Varying a nanobody against a MoaF-like protein

The starting design was a 117-residue nanobody set against the strands and loops of a bacterial MoaF-like domain-containing protein. All structures and binding effects described here were computed, not measured.

Target: MATKATSPLDAGQVMEINFQPFTPRITVHSEHELTVEIVSGDNVGFSDTVEYEAVKIRDNLVLLSWQEHIGSTIVHVLDFYSMEANTVVTPAKGGVMRLKGRIENH

Starting binder: EVQLVESGGGLVQPGRSLTLSCAASGSIVSDYIMGWYRQAPGKQRELVAAIIDDGTNYADSVKGRFTISRDNAKNSIYLQMNSLRPEDTALYYCARMKDVYEGNDYWGQGTQVTVSS

Here is the predicted structure of the unmutated complex.
Amino acid sequence: MATKATSPLDAGQVMEINFQPFTPRITVHSEHELTVEIVSGDNVGFSDTVEYEAVKIRDNLVLLSWQEHIGSTIVHVLDFYSMEANTVVTPAKGGVMRLKGRIENH
Amino acid sequence: EVQLVESGGGLVQPGRSLTLSCAASGSIVSDYIMGWYRQAPGKQRELVAAIIDDGTNYADSVKGRFTISRDNAKNSIYLQMNSLRPEDTALYYCARMKDVYEGNDYWGQGTQVTVSS
């Protein structure tokens, strides 16, 4: 009997992505839900529990996306070989932001 | 020039209420994500509440007690603080947010809230 994963992210997985001026922490709760929390930078204290989508592009590459209740759409390309994230944020207001950061698993 | 001016802080007893105000000039508050932040002595400044057109976000420690609101005619945002606790003691700031993930470009001077028996 084979067990088939529906998300490349595991429940209980925690990662931080250091974008230098700020760091979000991502805590995966299930195949559909995670919490993002800002743990450094101007907006420490921001936390949102959201429905996410994750797609395994290749063994080391995950496309992770969600929309926050404040209206921002977040898309991460996570490279677990290089431990780099390339991230696009489309805020509810303002222009698109393009970020690069270092993935720190724990 | 963008200016944000907070008011309404003071000394209150636990369980009481305060309303903070932030009046903006040089910027229209309804065009931006606006936030209230606080910093207690020896602690990192933290987001308390944020507001945009259709949404709000609150720190877990204040949910159900604090309410952020906006009055477009007065170009102002407010923080209604109910059921105040000693741990709410802090300098409270209003700020204009560029984005949650990029930070803030304008800050007010702050207004002190002290909750003490």

Numbering runs sequentially along each chain, without an antibody scheme. The binder's CDR3 loop placed Y101 in a largely hydrophobic target pocket containing E68. CDR2 met target F46, I70 and K93, while the framework lay along target N43 to F46. Below, mutated residues are always the binder's, and the residues they touch are the target's. Each variant was built on, and compared with, the best design so far, the incumbent.

N57→Y replaced a CDR2 asparagine that rested on target F46 and hydrogen-bonded to the S47 backbone. The mutation was predicted to make binding weaker. Tyrosine kept both contacts and added a bond to the G45 backbone, so the contacts do not explain the loss.

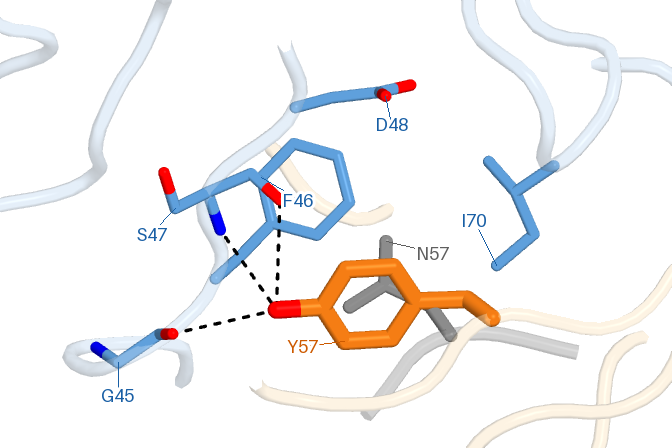
N57→Y beside target G45, F46, S47, D48 and I70, with the old side chain gray, the new orange and target residues blue. Each close-up shows one of several predicted models, with close polar atoms joined by dashes; the text goes by what most predictions agree on, which may be fewer bonds.

Y101→R changed the tyrosine that lay among target F22, I38, I74 and V89 and hydrogen-bonded to E68. It was a large predicted gain, and the variant became the incumbent. Arginine retained F22, I74 and V89 and formed a salt bridge with E68. Its hydrocarbon stem probably suited the pocket walls while its positive tip complemented the acid.

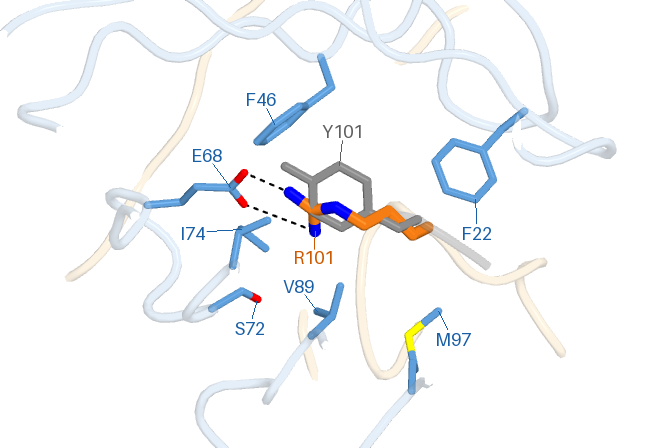
Y101→R among target F22, F46, E68, S72, I74, V89 and M97.

E102→M and G103→N altered CDR3 where glutamate leaned on target M97 and bonded through its backbone to N43, and glycine grazed D42. The computed outcome was a large loss. Methionine preserved both contacts and asparagine made only glancing ones, leaving the cause unclear.

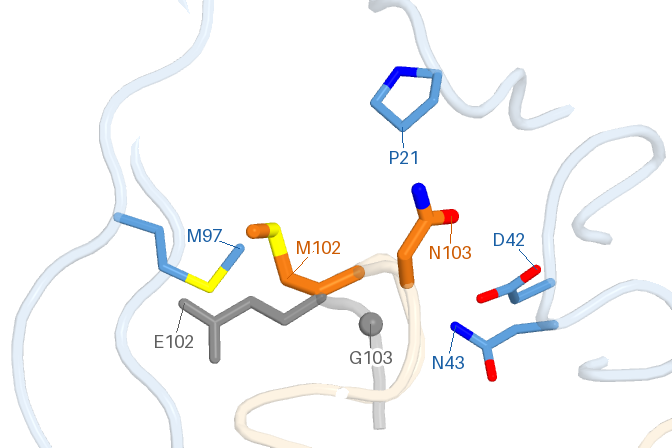
E102→M and G103→N near target P21, D42, N43 and M97.

D31→T, I33→F, K98→M and D99→K came together. The first three residues skimmed target K93, I70 and P91, respectively; D99 bonded to S72, pressed against P91 and M97, and lay near the like-charged E68. Modelled binding weakened sharply. No reliable pose emerged, so the cause could not be traced.

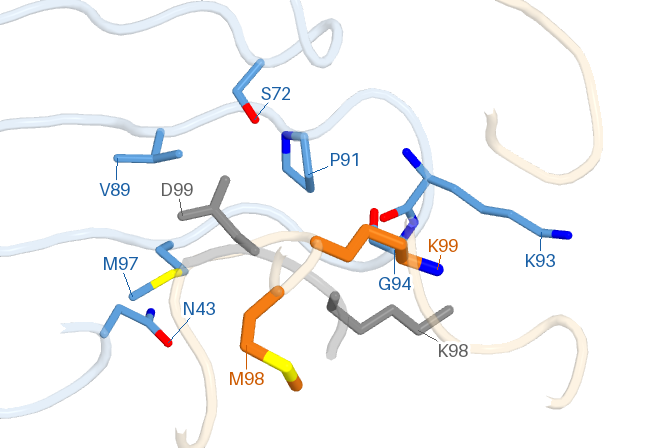
D99→K and K98→M with target S72, P91 and M97.

T56→D and R101→Y changed a threonine brushing target H69 and I70 and the arginine paired with E68. The prediction showed much looser binding. Aspartate remained peripheral, while tyrosine recovered its earlier contacts. Giving up the salt bridge was the likely cost.

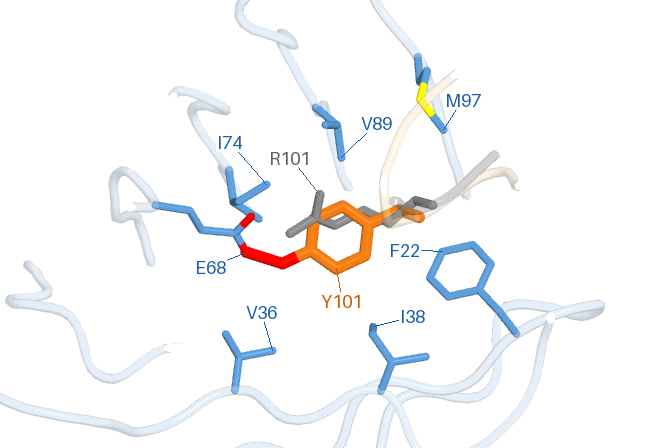
R101→Y among target F22, I38, E68, I74 and V89.

N57→G and E102→G removed side chains resting on target F46 and M97. This variant was expected to bind far less tightly than the incumbent. Both glycines made only faint contact, and lost packing or added flexibility may have been responsible.

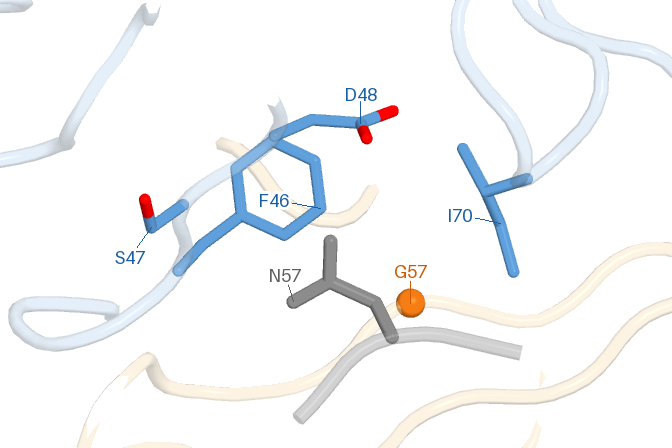
N57→G beside target F46, S47, D48 and I70.

V100→T and R101→G replaced a valine nestled among target I38, N43, F46 and I70, along with the pocket arginine. The pair made the binder much weaker in the prediction. Both new residues merely skimmed the area around P91 and M97, suggesting that CDR3 had lost its anchor and shifted.

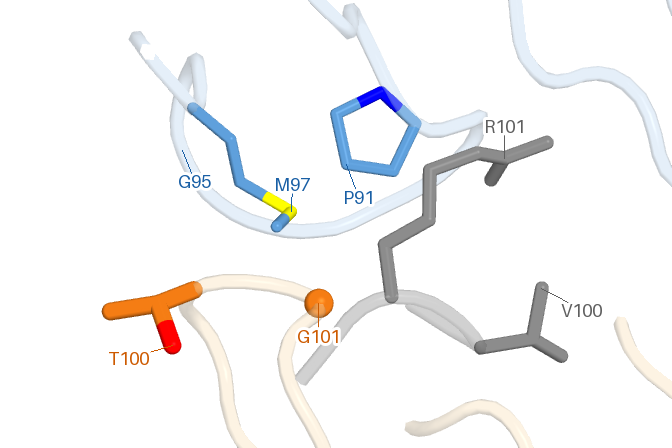
R101→G and V100→T near target P91, G95 and M97, with the old binder laid onto the new pose.

D99→E and R101→Q lengthened the acid bonded to target S72 and neutralized the partner of E68. Together they were a large predicted loss. Glutamate still reached S72, P91 and M97, but glutamine lay on just F22 and M97, again pointing to the missing salt bridge.

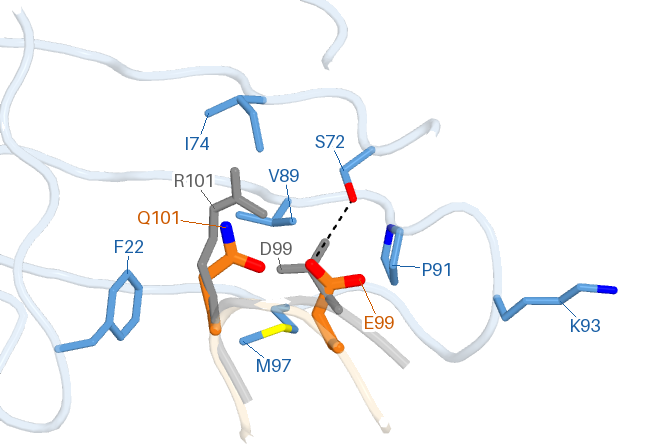
R101→Q and D99→E with target F22, S72, P91 and M97.

T56→Y, A59→Y, V100→T and E102→F changed two residues lightly touching target H69, I70 and G45, plus the valine on F46 and the glutamate on M97. The computed result was a steep decline. Y56 found no steady partner, Y59 covered G45 to S47, and F102 spread over F22, M97 and L99. T100 no longer packed against I38 or N43, so polarity there may have outweighed the added aromatic contacts.

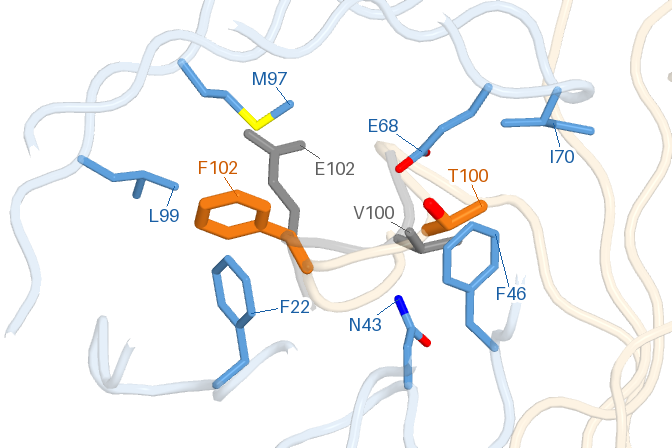
V100→T and E102→F with target F22, N43, F46, I70, M97 and L99.

D31→G, G55→S, R101→K and G103→N altered the pocket arginine and three residues grazing target K93, H69 and D42. With these introduced, predicted binding fell greatly, and the binder could not be placed with confidence. Lysine may not reproduce arginine's reach and hydrogen bonding, but the other mutations cloud that inference.

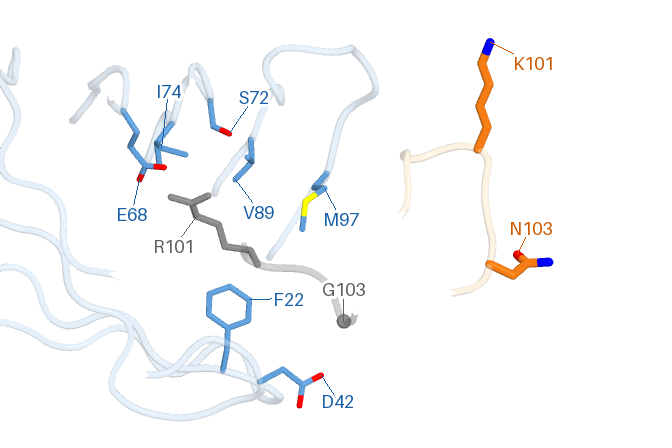
R101→K and G103→N laid onto the earlier design's pose, near target F22, D42, E68 and I74.

I33→L and T56→I changed two residues at the edge of target I70, the threonine also brushing H69. The prediction showed tighter binding, and both were carried forward. L33 settled against I70 while I56 stayed marginal; binder I52 also gained contact with A92, and binder N104 a bond to N43. Better hydrophobic fit is plausible, though neither mutation was tested alone.

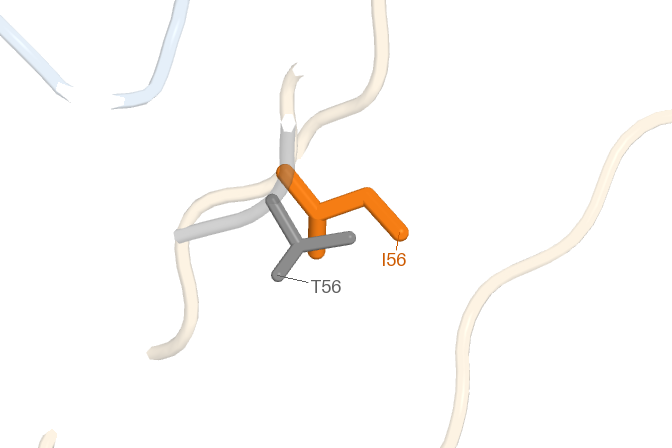
T56→I, with no target residue close enough to draw.

S30→Y, D31→R, I52→V and N57→G replaced two residues skirting target K93, an isoleucine against I70, A92 and K93, and the asparagine on F46. The variant was expected to bind much less tightly. Y30 and R31 added little and V52 kept its partners, but G57 gave up F46 and S47, a possible cause shared with the earlier G57 variant.

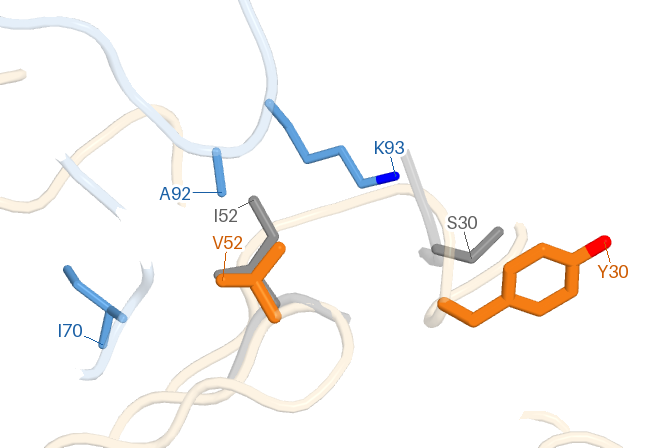
I52→V and S30→Y near target I70, A92 and K93.

L33→D and I52→V changed two hydrophobic residues that both leaned on target I70. They left the modelled binder far weaker. D33 had no stable contact, V52 kept only I70, and binder D53 lost its salt bridge to K93. Erosion of this whole patch probably mattered.

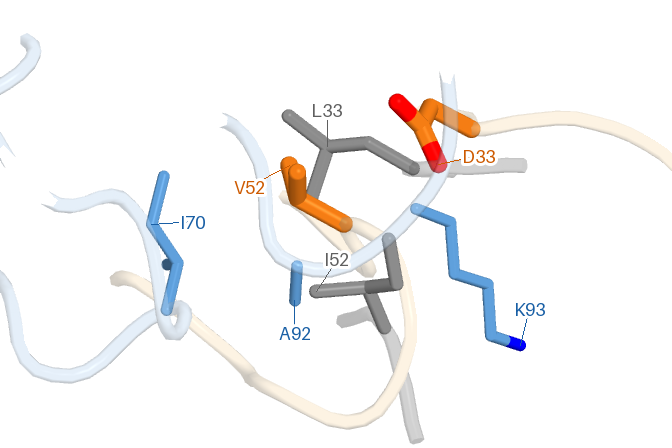
I52→V and L33→D near target I70, A92 and K93.

I56→T, N57→R, G103→P and N104→P spanned two loops. I56 and G103 had scarcely met the target, N57 held F46 and S47, and N104 bonded to D42 and N43. The set was a predicted gain and gave the new incumbent. R57 added a salt bridge to D48 and P103 rested on D42, while T56 and P104 made little contact. The new charge pair or a proline-stiffened CDR3 could have helped.

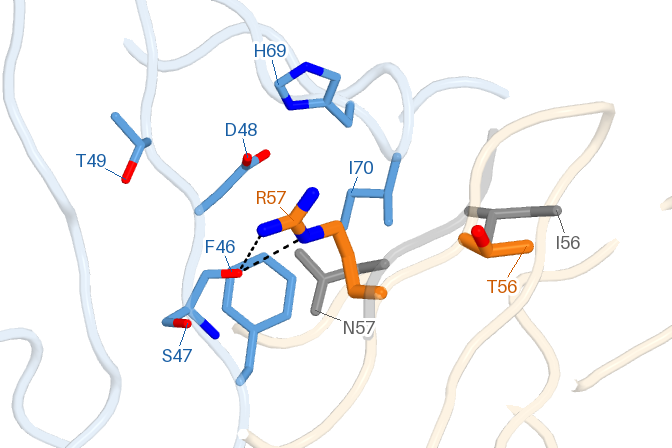
N57→R and I56→T with target F46, S47, D48, H69 and I70.

I52→L, R57→N, D99→F and E102→T changed residues whose target partners included I70, D48, S72 and M97, respectively. The computed outcome was a loss. L52 kept its contacts, but N57 lacked the salt bridge, F99 retained only M97, and T102 left M97. A looser CDR3 grip may have contributed.

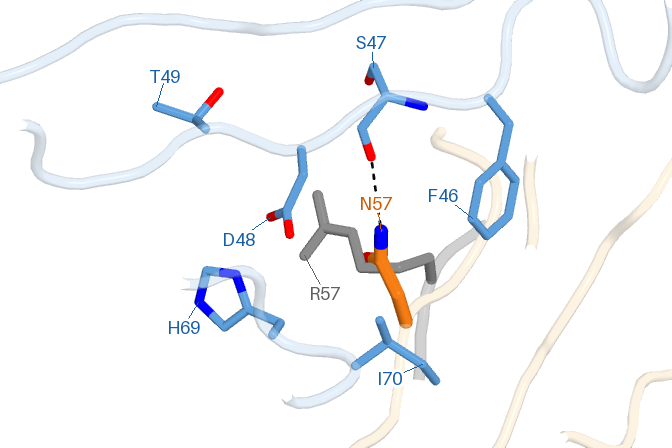
R57→N beside target F46, S47 and D48.

I52→Y and P103→Y put aromatic rings where isoleucine met target I70 and K93 and proline met D42. Predicted binding weakened greatly. Y52 lay on I70 and A92 and Y103 on D42, yet binder S30, Q44 and L47 all lost hydrogen bonds. The extra bulk perhaps disturbed how the nanobody sat.

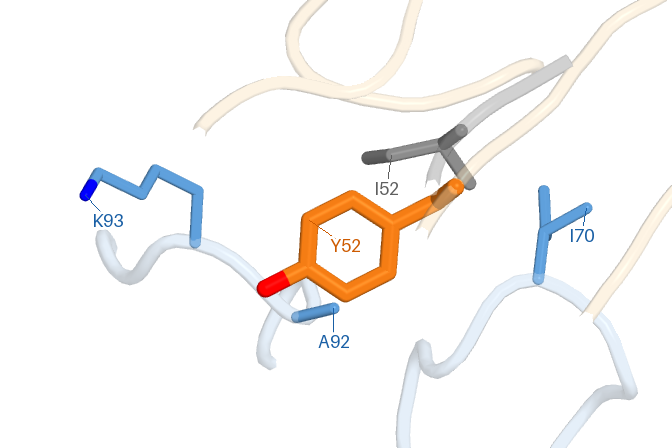
I52→Y near target I70, A92 and K93.

L33→D, I52→V, G55→K and R57→N changed two residues on target I70, a glycine grazing H69, and the partner of D48. The prediction showed roughly steady binding. D33 left I70 and N57 left D48, but V52, K55 and N57 all lay against I70, with K55 also on H69. That coverage, or the changed background, may explain why L33→D and I52→V were tolerated this time.

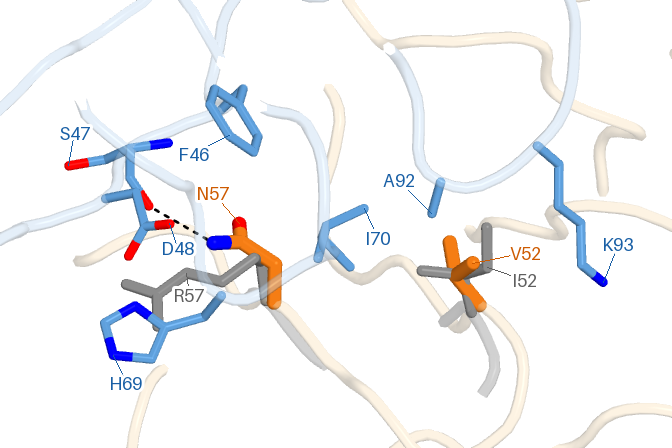
R57→N and I52→V with target F46, D48, H69, I70 and K93.

I52→V and R57→N, now as a pair, replaced the isoleucine on target I70 and K93 and the arginine bridging to D48. This variant was expected to bind about as tightly as the incumbent, which stayed. V52 kept its partners and added A92, and N57 still held F46 and S47, suggesting that the D48 bridge was dispensable.

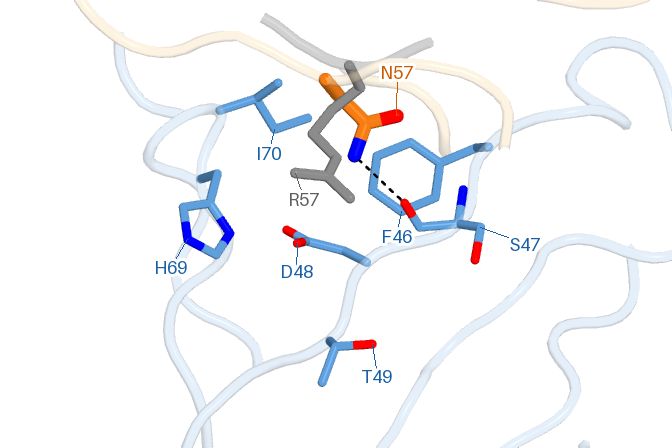
R57→N with target F46, S47, D48 and I70.

L33→V and G55→A shortened the leucine on target I70 and added a methyl group near H69. They left predicted binding about equal. V33 had no lasting contact and A55 only brushed H69 and I70, but binder R57 now reached I70, perhaps compensating.

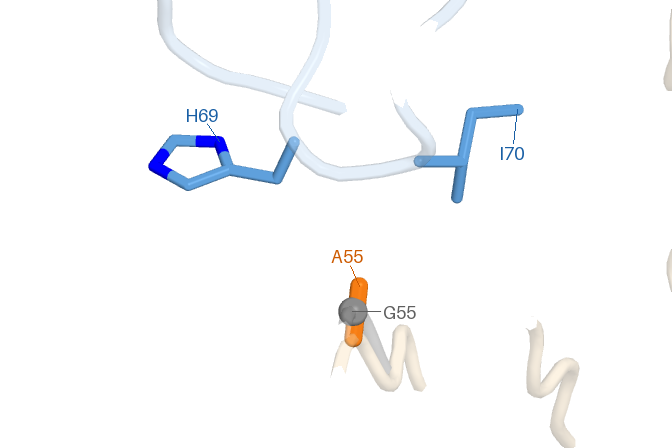
G55→A near target H69 and I70.

The best design overall carried I33→L, N57→R, Y101→R, G103→P and N104→P. It was predicted to bind far better than the start, with a confidently modelled interface.

Final binder: EVQLVESGGGLVQPGRSLTLSCAASGSIVSDYLMGWYRQAPGKQRELVAAIIDDGTRYADSVKGRFTISRDNAKNSIYLQMNSLRPEDTALYYCARMKDVREPPDYWGQGTQVTVSS

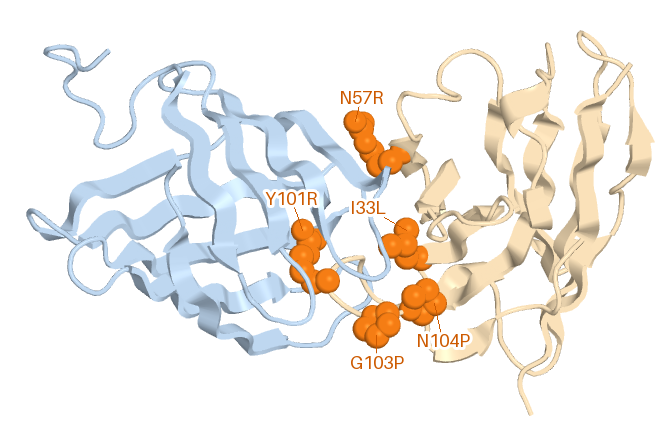
The final complex, with the target pale blue, the binder pale orange and side chains that differ from the start as orange spheres.

The predictions favor, above all, arginine at binder position 101, pairing with target E68 inside a hydrophobic pocket. Around it they favor a nonpolar V100 against target I38, F46 and I70, D99 bonded to target S72, and E102 on target M97, although these were only changed in combinations. Prolines at 103 and 104 belonged to an improving set, with their own share unresolved.

Beyond CDR3, they favor a modest aliphatic residue at 52 against target I70, D53 paired with target K93, and asparagine or arginine at 57 on target F46 and S47. Leucine at 33 fitted but appeared replaceable when other residues covered target I70. They argue against replacing R101, placing glycine or tyrosine at 57, and adding aromatic bulk merely to gain contacts, especially where it may cost the framework its hydrogen bonds to the target.